# Changing an antibody Fv against a ribonuclease P protein

Target, the ribonuclease P protein component from Actinomycetota: MTTIWRIRDRATFVALRRSERRVRRGPITVTWAPGDPAEPPRVAYAIGKHVGGATVRNRVRRRMRAIIRDLERPLGPGAWLIGATPEVAKLSYGELKAVVAEAVGALDREQGGA

Starting Fv: VH: EVQLVESGGGLVQPGRSLRLSCAASGFTFDDYAMHWARQVPGKGLEWVSGINWDADFIEYADSVKGRFAMSRDNAKNSLYLEMNSLRTEDTALYYCAKNLDEDDINFYGGMEVWGQGTTVTVSS VL: DIQMTQSPSSLSASVGDRVTITCRASQSIEGFLSWYQQKPGKAPKLLINSASTLQSGVPPWFSGSGSGTDFTLTISSLQPEDFATYYCQQDNKAPFTFGQGTKVEIK

Structure prediction before any mutation:
């Protein structure tokens, strides 16, 4: 079971918003910013009102949390922001899982050149 | 105009409970995080708690953690603070406040608009 | 928790004076500090967010500066309406603690 912490400080969110380390796959955007490499990854989910009503947003967020915790290749250190467009609500769980895994994996490859 | 109106304060004995409400108008309530703060008359400000726009992230000051529960009802444009196991040191004027930023994942930023407060007195 | 210490606790000043209030955080809050003004019997009013950003309708003789742990609110020419208590608050990391306040009184 992968340990994942919440992002709990404003400085980290500002770093994520300014980061160029960003990948989009279908309705999913993943952004990364450096953190303490000795700490577990920190994750936040940017599932705003544009995605749908409260019930839809809560369902999407719960599904994303489950997917992120169970990734075959766990998240690396640092801060991760997972965002979505409205089309995310149309995906099945399996489709969402595949897209999230692909987005995270693509971003890891872009970071991990050395 | 943004308006926040607190209610539900009163005089209670130590160990009892109160529920405060804050009615919001003049803005899209579910775009914003909300805060509670308090102030003992003649004393400084204390941040009490904050809740993000959809209530999936709630934080408390150490002095109230485990005793107070913050909630919101976005359909009613209302914010709540359930205060349990009240102590004399909880005596204060309680404010609700609207967060400056409409950040959909956190409640950082300044407390932009404040209500006028509702008084809670905890005394024997 | 992050402790916020204001200095001075109170000061007396005359209209037209330059007033400086400092706020120190017990650990870095980068630039995530707000300043509030409170007059007796009124709710606090947000003056400055993110250390230096003046809020709409705040007079131009208010300014803020600082980063890391040391922050300053400056009133370049004190006006009669500026006699009040001023609070800093960090919003980097919950709990979002306030300083103890600085009362600015007429001399």
């Amino acid at each position: 079971m992968t340990t994942i912490w919440r992002i709990r400080d404003r400085a980290t969110f500002v770093a994520l918003r300014r980061s160029e380390r960003r990948v989009r796959r279908g309705p999913i955007t993943v952004t990364w910013a450096p953190g303490d490499p000795a700490e577990p990854p920190r994750v936040a989910y940017a599932i705003g009102k544009h995605v749908g009503g409260a019930t839809v947003r809560n369902r999407v967020r719960r599904r994303m949390r489950a997917i992120i915790r169970d990734l075959e290749r766990p998240l690396g250190p640092g801060a991760w922001l997972i965002g979505a467009t409205p089309e995310v609500a149309k995906l099945s769980y399996g489709e969402l899982k595949a897209v999230v895994a692909e987005a995270v994996g693509a971003l890891d490859r872009e970071q991990g050149g050395a | 105009e943004v308006q926040l109106v607190e209610s539900g304060g009163g005089l209670v004995q130590p160990g009892r409970s109160l529920r405060l409400s804050c009615a919001a108008s003049g803005f899209t309530f579910d775009d914003y995080a909300m805060h509670w703060a308090r102030q003992v008359p003649g004393k400084g400000l204390e941040w009490v708690s904050g809740i993000n726009w959809d209530a999936d992230f709630i934080e408390y000051a150490d002095s109230v953690k485990g005793r107070f529960a913050m909630s919101r009802d976005n359909a009613k444009n209302s914010l709540y603070l359930e205060m349990n196991s009240l102590r004399t040191e909880d005596t204060a004027l309680y404010y609700c406040a609207k967060n400056l930023d409409e950040d959909d994942i956190n409640f950082y930023g300044g407390m932009e608009v404040w209500g006028q407060g509702t008084t809670v007195t905890v005394s024997s | 928790d992050i402790q916020m210490t204001q200095s001075p606790s109170s000061l007396s000043a005359s209209v037209g004076d330059r007033v400086t209030i400092t706020c120190r955080a017990s650990q870095s809050i980068e630039g995530f500090l707000s300043w509030y003004q409170q007059k007796p019997g009124k709710a606090p009013k947000l003056l400055i967010n993110s250390a230096s950003t003046l809020q709409s309708g705040v007079p131009p003789w208010f300014s803020g500066s600082g980063s890391g742990t040391d922050f300053t609110l400056t009133i370049s020419s004190l006006q009669p309406e500026d006699f009040a208590t001023y609070y800093c608050q960090q919003d980097n990391k919950a709990p979002f603690t306030f300083g103890q306040g600085t009362k600015v009184e007429i001399k």

Numbering is sequential along each chain. Antibody residues carry VH or VL, and unprefixed residues belong to the target. Every structure here was computed rather than measured, so read each effect on binding as a prediction.

The site was strongly basic. One part comprised the loop from Arg6 to Asp9 and a helix bearing Arg10, Ala11, Phe13, Val14 and Arg17. The other included Ala46 on a strand, Lys49, Arg57 and Arg61. At the start, VL gathered around Asp9, Arg10 and Ala11, CDR-H3 covered Phe13, and acidic residues of CDR-H1 and CDR-H2 paired with target lysine and arginine side chains. Each trial was built on, and compared with, the best design so far, called the incumbent.

## Trial 1: VH 102 and 106

Lysine went in place of VH Glu102, which had no lasting target contact, and glutamine in place of VH Asn106, which lay against Phe13. The variant was predicted to bind much better and became the incumbent.

VH Gln106 stayed against Phe13 and added a hydrogen bond to the Ile7 backbone, plausibly through its longer reach. VH Lys102 remained clear of the target, while several CDR-H2 salt bridges rearranged. Since the changes came together, neither could be credited alone.

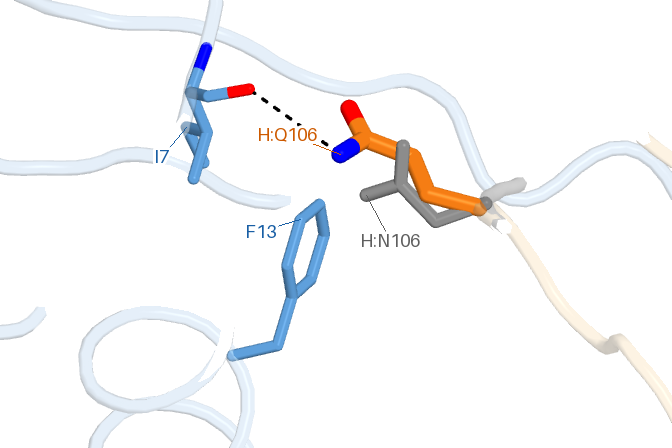
Glutamine (orange) in place of VH Asn106 (gray), with target Ile7 and Phe13 in blue. In every panel, a dashed line is a polar contact in that particular model; the text goes by what most predictions agree on, which may be fewer bonds.

## Trial 2: VH 109

Aspartate was tried in place of VH Gly109, a CDR-H3 residue that only grazed Arg10. This was expected to reduce affinity sharply.

No reliable model of the complex emerged. An acid near an arginine sounds attractive, but Arg10 already had acidic partners in the starting design, and another negative charge may have been hard to accommodate.

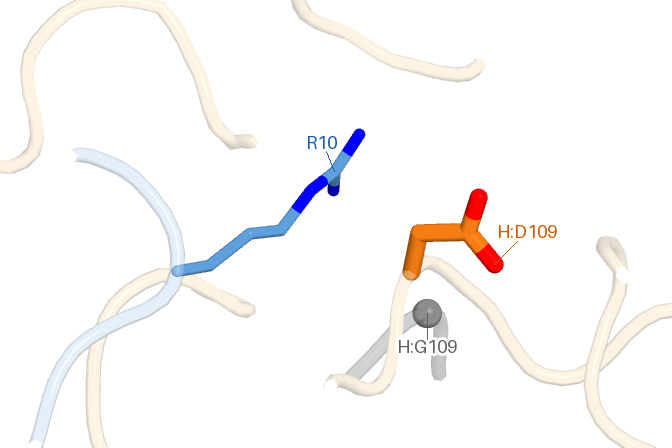
Aspartate in place of VH Gly109, with target Arg10.

## Trial 3: VH 108

Glutamine was put in place of VH Tyr108, whose side chain rested against Asp9, Arg10 and Phe13. The prediction was for much worse binding.

Again the Fv could not be placed with confidence. Glutamine probably could not supply the broad surface with which the ring had bridged the target's loop and helix.

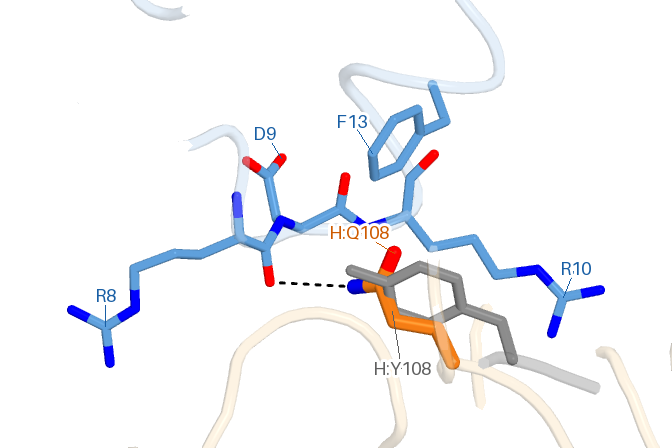
Glutamine in place of VH Tyr108, with target Arg8, Asp9, Arg10 and Phe13.

## Trial 4: VL 93

Arginine went in place of VL Lys93, which lay along Arg8 and Asp9 from CDR-L3. The change was expected to enhance affinity, and it joined the incumbent.

VL Arg93 kept both contacts and formed a salt bridge with Asp9. Its broad guanidinium group likely paired with the carboxylate well enough to outweigh the nearby positive charge of Arg8.

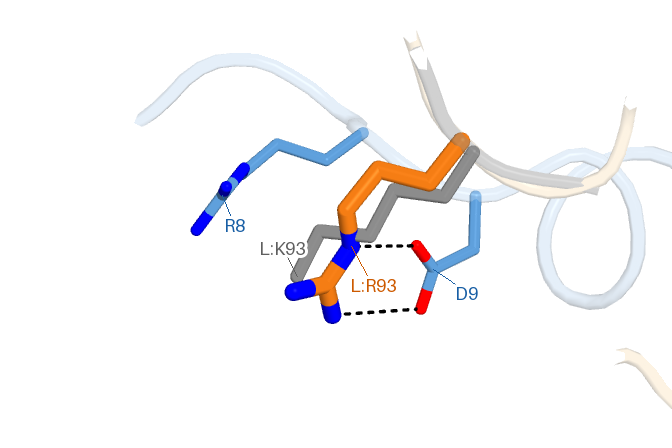
Arginine in place of VL Lys93, with target Arg8 and Asp9.

## Trial 5: VH 104 and VL 93

This trial combined glutamate in place of VH Asp104, which had no consistent contact, with leucine in place of VL Arg93, the partner of Asp9. The pair was predicted to bind far worse.

VH Glu104 found no partner either. VL Leu93 still touched Arg8 and Asp9 but could not form a salt bridge. VH Gln106 also lost its bond to Ile7, and VH Tyr108 left Asp9 and Phe13, so the cost may have extended beyond the missing charge pair.

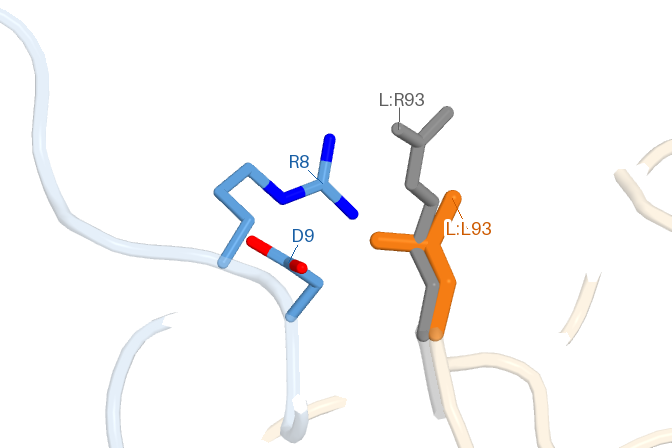
Leucine in place of VL Arg93, with target Arg8 and Asp9.

## Trial 6: VH 59 and VL 93

Aspartate went in place of VH Glu59, then paired with Arg6, and tyrosine in place of VL Arg93, paired with Asp9. A large reduction in affinity was expected.

The complex had no dependable model. Shortening one charged side chain and neutralizing the other could have broken both salt bridges to the target loop, though their shares could not be separated.

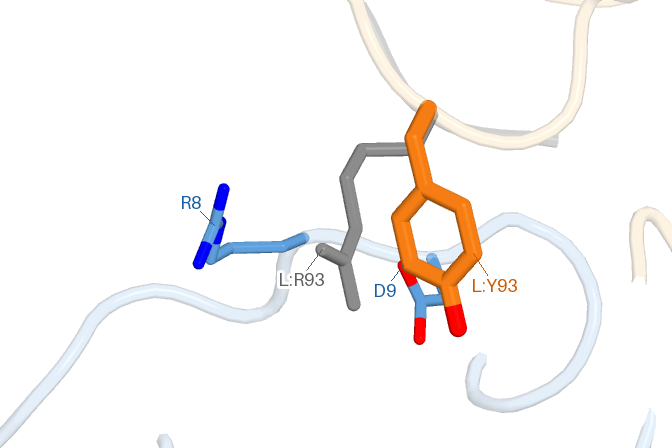
Tyrosine in place of VL Arg93, with the variant laid onto the earlier design's pose beside target Arg8 and Asp9.

## Trial 7: VH 105, VL 92 and VL 96

Valine went in place of VH Ile105, which touched Phe13, Ala46 and Leu81. Leucine went in place of both VL Asn92, hydrogen-bonded to the backbone of Arg10 and Ala11, and VL Phe96, which had no regular contact. The resulting Fv was predicted to bind better, and all three changes were carried forward.

VH Val105 retained Phe13 and Ala46 but no longer reached Leu81. VL Leu92 kept the backbone-to-backbone bond with Arg10, gave up the other bonds and leaned on Asp9. VL Leu96 stayed off the target. Elsewhere, VH Asp103 paired with Arg17 and VL Ser50 bonded to Arg10, while the VH Gln106 bond to Ile7 disappeared. A small resettling of the interface may explain the gain, but no single change was isolated.

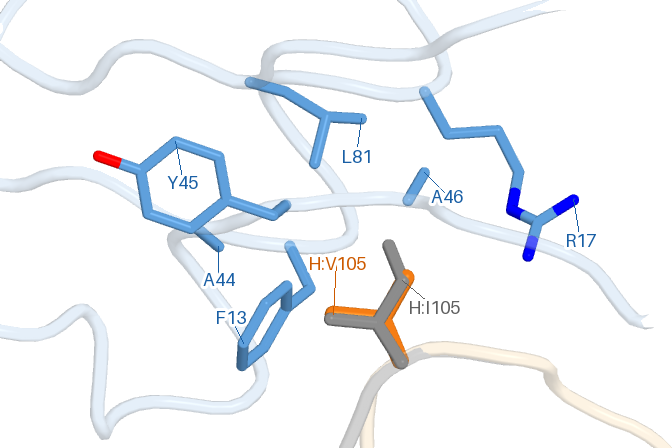
Valine in place of VH Ile105, with target Phe13, Arg17, Ala44, Tyr45, Ala46 and Leu81.

## Trial 8: VL 92

Alanine was tried in place of VL Leu92, which touched Asp9 and bonded through its backbone to Arg10. Predicted binding was about the same, so the incumbent stayed.

VL Ala92 lost Asp9 but preserved the backbone bond, suggesting that the main chain mattered more here than leucine's bulk.

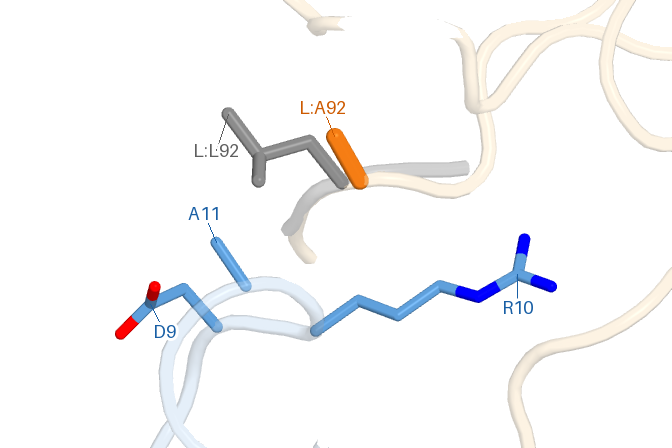
Alanine in place of VL Leu92, with target Asp9, Arg10 and Ala11.

## Trial 9: VH 53 and VL 93

Serine went in place of VH Trp53, which covered Gly48, Lys49 and Arg57, and leucine in place of VL Arg93, still paired with Asp9. Together they were expected to reduce affinity greatly.

VH Ser53 made no lasting contact, and VL Leu93 touched Arg8 and Asp9 without a salt bridge. Either loss could have been costly, although every variant that dropped VL Arg93 for an uncharged residue had fared badly.

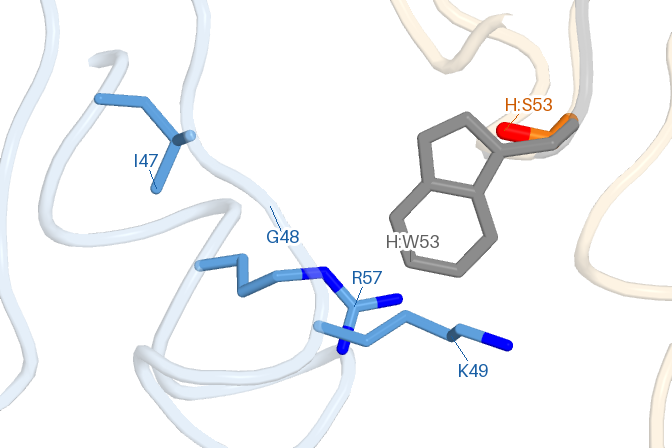
Serine in place of VH Trp53, with target Ile47, Gly48, Lys49 and Arg57.

## Trial 10: VH 53, 104 and 108

Phenylalanine went in place of VH Trp53, over Gly48, Lys49 and Arg57, and tyrosine in place of VH Asp104, which skimmed Ala46 and Gly48. Glycine went in place of VH Tyr108, which by then touched Arg8, Arg10 and Phe13 and bonded to the Arg8 backbone. Little change in affinity was expected, and the incumbent was kept.

VH Phe53 held only Lys49 and VH Gly108 merely brushed Arg10, but VH Tyr104 settled against Gly48 and Lys49. The VH Gln106 bond to Ile7 returned. These gains, or glycine's flexibility, may have offset the loss of VH Tyr108.

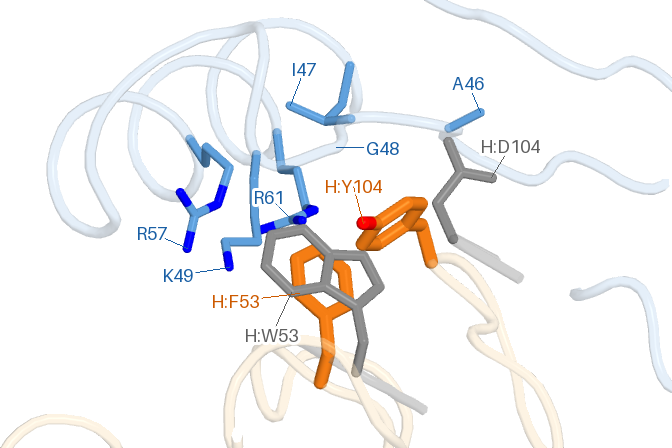
Phenylalanine in place of VH Trp53 and tyrosine in place of VH Asp104, with target Ala46, Ile47, Gly48, Lys49, Arg57 and Arg61.

## Trial 11: VL 92

Aspartate was put in place of VL Leu92, beside Asp9 and backbone-bonded to Arg10. This variant was predicted to bind much worse.

Its position on the target was uncertain. Asparagine, leucine and alanine had all been accommodated here, so repulsion from Asp9 was the likely problem.

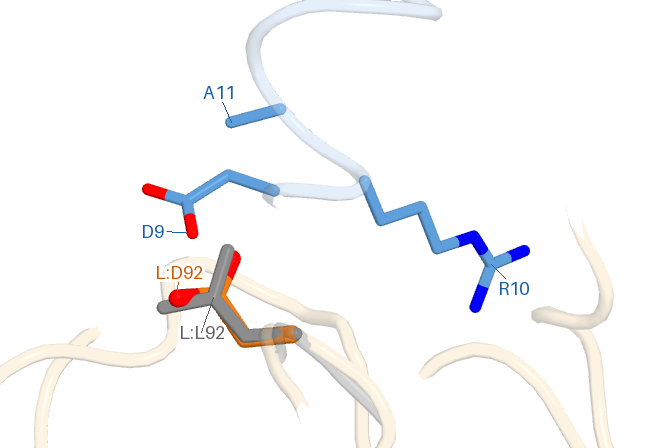
Aspartate in place of VL Leu92, with the variant laid onto the earlier design's pose beside target Asp9, Arg10 and Ala11.

## Trial 12: VH 108

Valine went in place of VH Tyr108, which lay across Arg8, Arg10 and Phe13. Expected affinity fell steeply.

VH Val108 scarcely reached Arg10 and lost the other contacts, including the bond to Arg8. As with glutamine, and unlike trial 10, no accompanying change was there to compensate. Hydrophobicity alone apparently could not replace the ring.

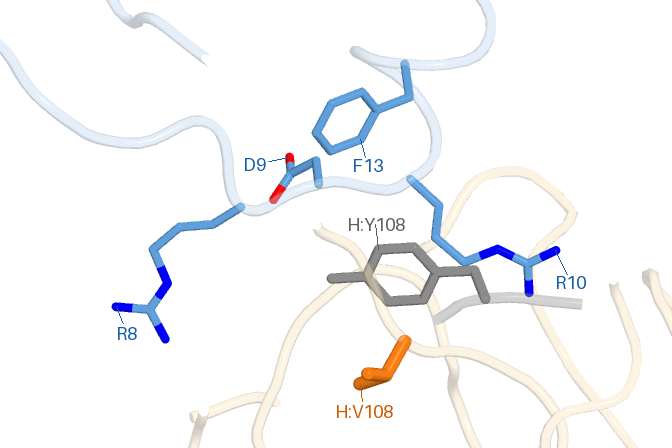
Valine in place of VH Tyr108, with target Arg8, Asp9, Arg10 and Phe13.

## Trial 13: VH 57

Proline was tried in place of VH Phe57, which rested on Arg6 from CDR-H2. The Fv was predicted to bind worse.

VH Pro57 made only glancing contact with Arg6, and neighboring VH Asp56 no longer lay snugly against Arg61. Aromatic faces suit arginine, so losing the ring probably hurt, and proline may also have strained the loop.

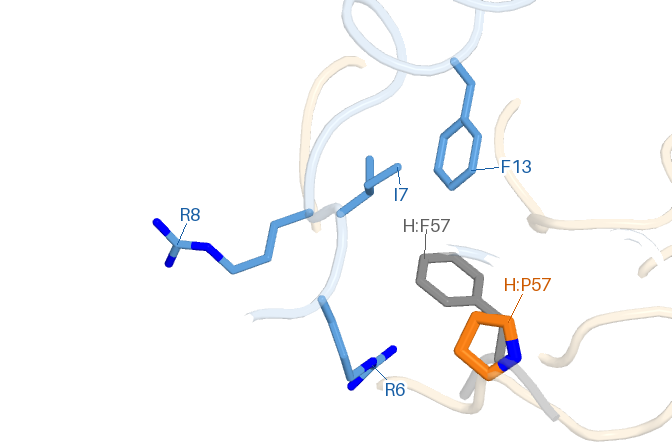
Proline in place of VH Phe57, with target Arg6, Ile7, Arg8 and Phe13.

## Trial 14: VH 104, VH 109 and VL 32

Phenylalanine went in place of VH Asp104, at the fringe of Ala46 and Gly48, and glutamine in place of VH Gly109, at the fringe of Arg10. Tyrosine went in place of VL Phe32, which covered Arg10, Ala11 and Val14. Binding was predicted to be essentially unchanged, leaving the incumbent standing.

VL Tyr32 kept the same contacts, while VH Phe104 and VH Gln109 only grazed Lys49 and Arg10, respectively. That glutamine fitted, at least in this company, suggested that charge rather than size had been the difficulty in trial 2.

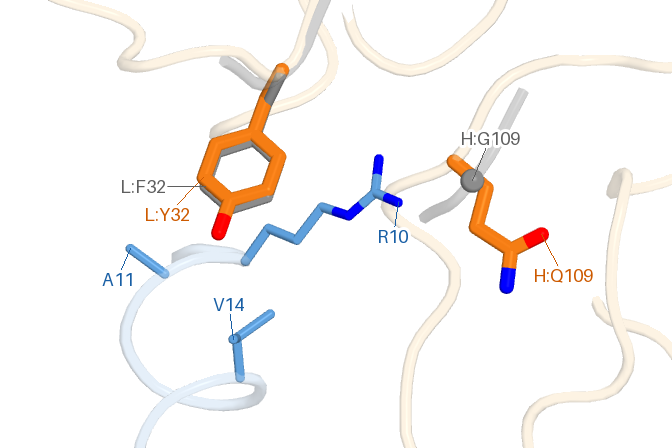
Tyrosine in place of VL Phe32 and glutamine in place of VH Gly109, with target Arg10, Ala11 and Val14.

## Trial 15: VH 56, VH 108 and VL 50

Serine went in place of VH Asp56, paired with Arg61, and asparagine in place of VH Tyr108, against Arg8, Arg10 and Phe13. Lysine went in place of VL Ser50, hydrogen-bonded to Arg10. The combination was expected to reduce affinity severely.

No trustworthy complex was obtained. Removing an acid, removing a ring and putting a positive charge near Arg10 were all plausible causes.

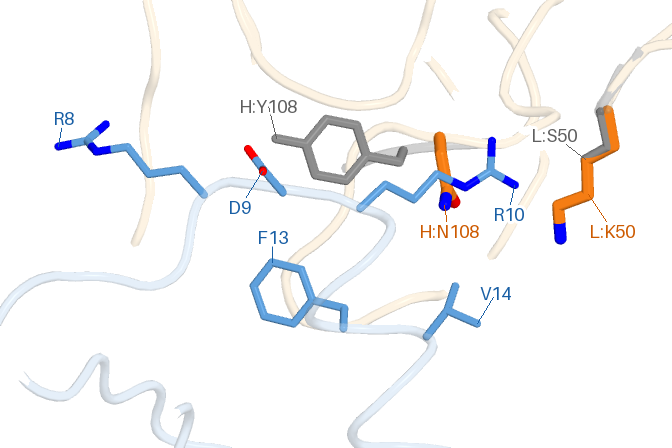
Asparagine in place of VH Tyr108 and lysine in place of VL Ser50, with the variant laid onto the earlier design's pose beside target Arg8, Asp9, Arg10, Phe13 and Val14.

## The final design

The best design came from trial 7. It carried VH Lys102, VH Val105, VH Gln106, VL Leu92, VL Arg93 and VL Leu96, had a confidently modeled interface, and was predicted to bind much better than the starting Fv.

Final Fv: VH: EVQLVESGGGLVQPGRSLRLSCAASGFTFDDYAMHWARQVPGKGLEWVSGINWDADFIEYADSVKGRFAMSRDNAKNSLYLEMNSLRTEDTALYYCAKNLDKDDVQFYGGMEVWGQGTTVTVSS VL: DIQMTQSPSSLSASVGDRVTITCRASQSIEGFLSWYQQKPGKAPKLLINSASTLQSGVPPWFSGSGSGTDFTLTISSLQPEDFATYYCQQDLRAPLTFGQGTKVEIK

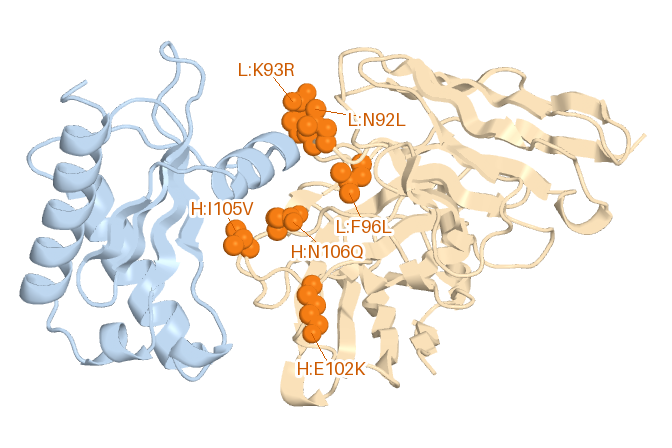
The whole final complex, with the target in pale blue, the Fv in pale orange and side chains that differ from the start as orange spheres.

## What this target wants

The predictions favored a close fit from Arg8 to Phe13. That meant arginine at VL 93 for Asp9, tyrosine at VH 108 across Arg8, Arg10 and Phe13, and an uncharged residue at VL 92 with its backbone bonded to Arg10. Aromatic rings suited VH 57 against Arg6, VH 53 against Lys49 and VL 32 against the helix. VH Val105 and VH Gln106 completed the cover of Phe13.

Acids met the basic residues in the final model: VH Asp30 and VH Asp31 at Lys49, VH Asp54 and VH Asp56 at Arg61, VH Glu59 at Arg8, VH Asp103 at Arg17 and VL Asp91 at Arg10. None was tested alone.

Despite the target's positive charge, the predictions argued against adding aspartate at VL 92 or VH 109. They also disfavored proline at VH 57, removing VH Tyr108 without compensation, and combinations that left VL 93 uncharged.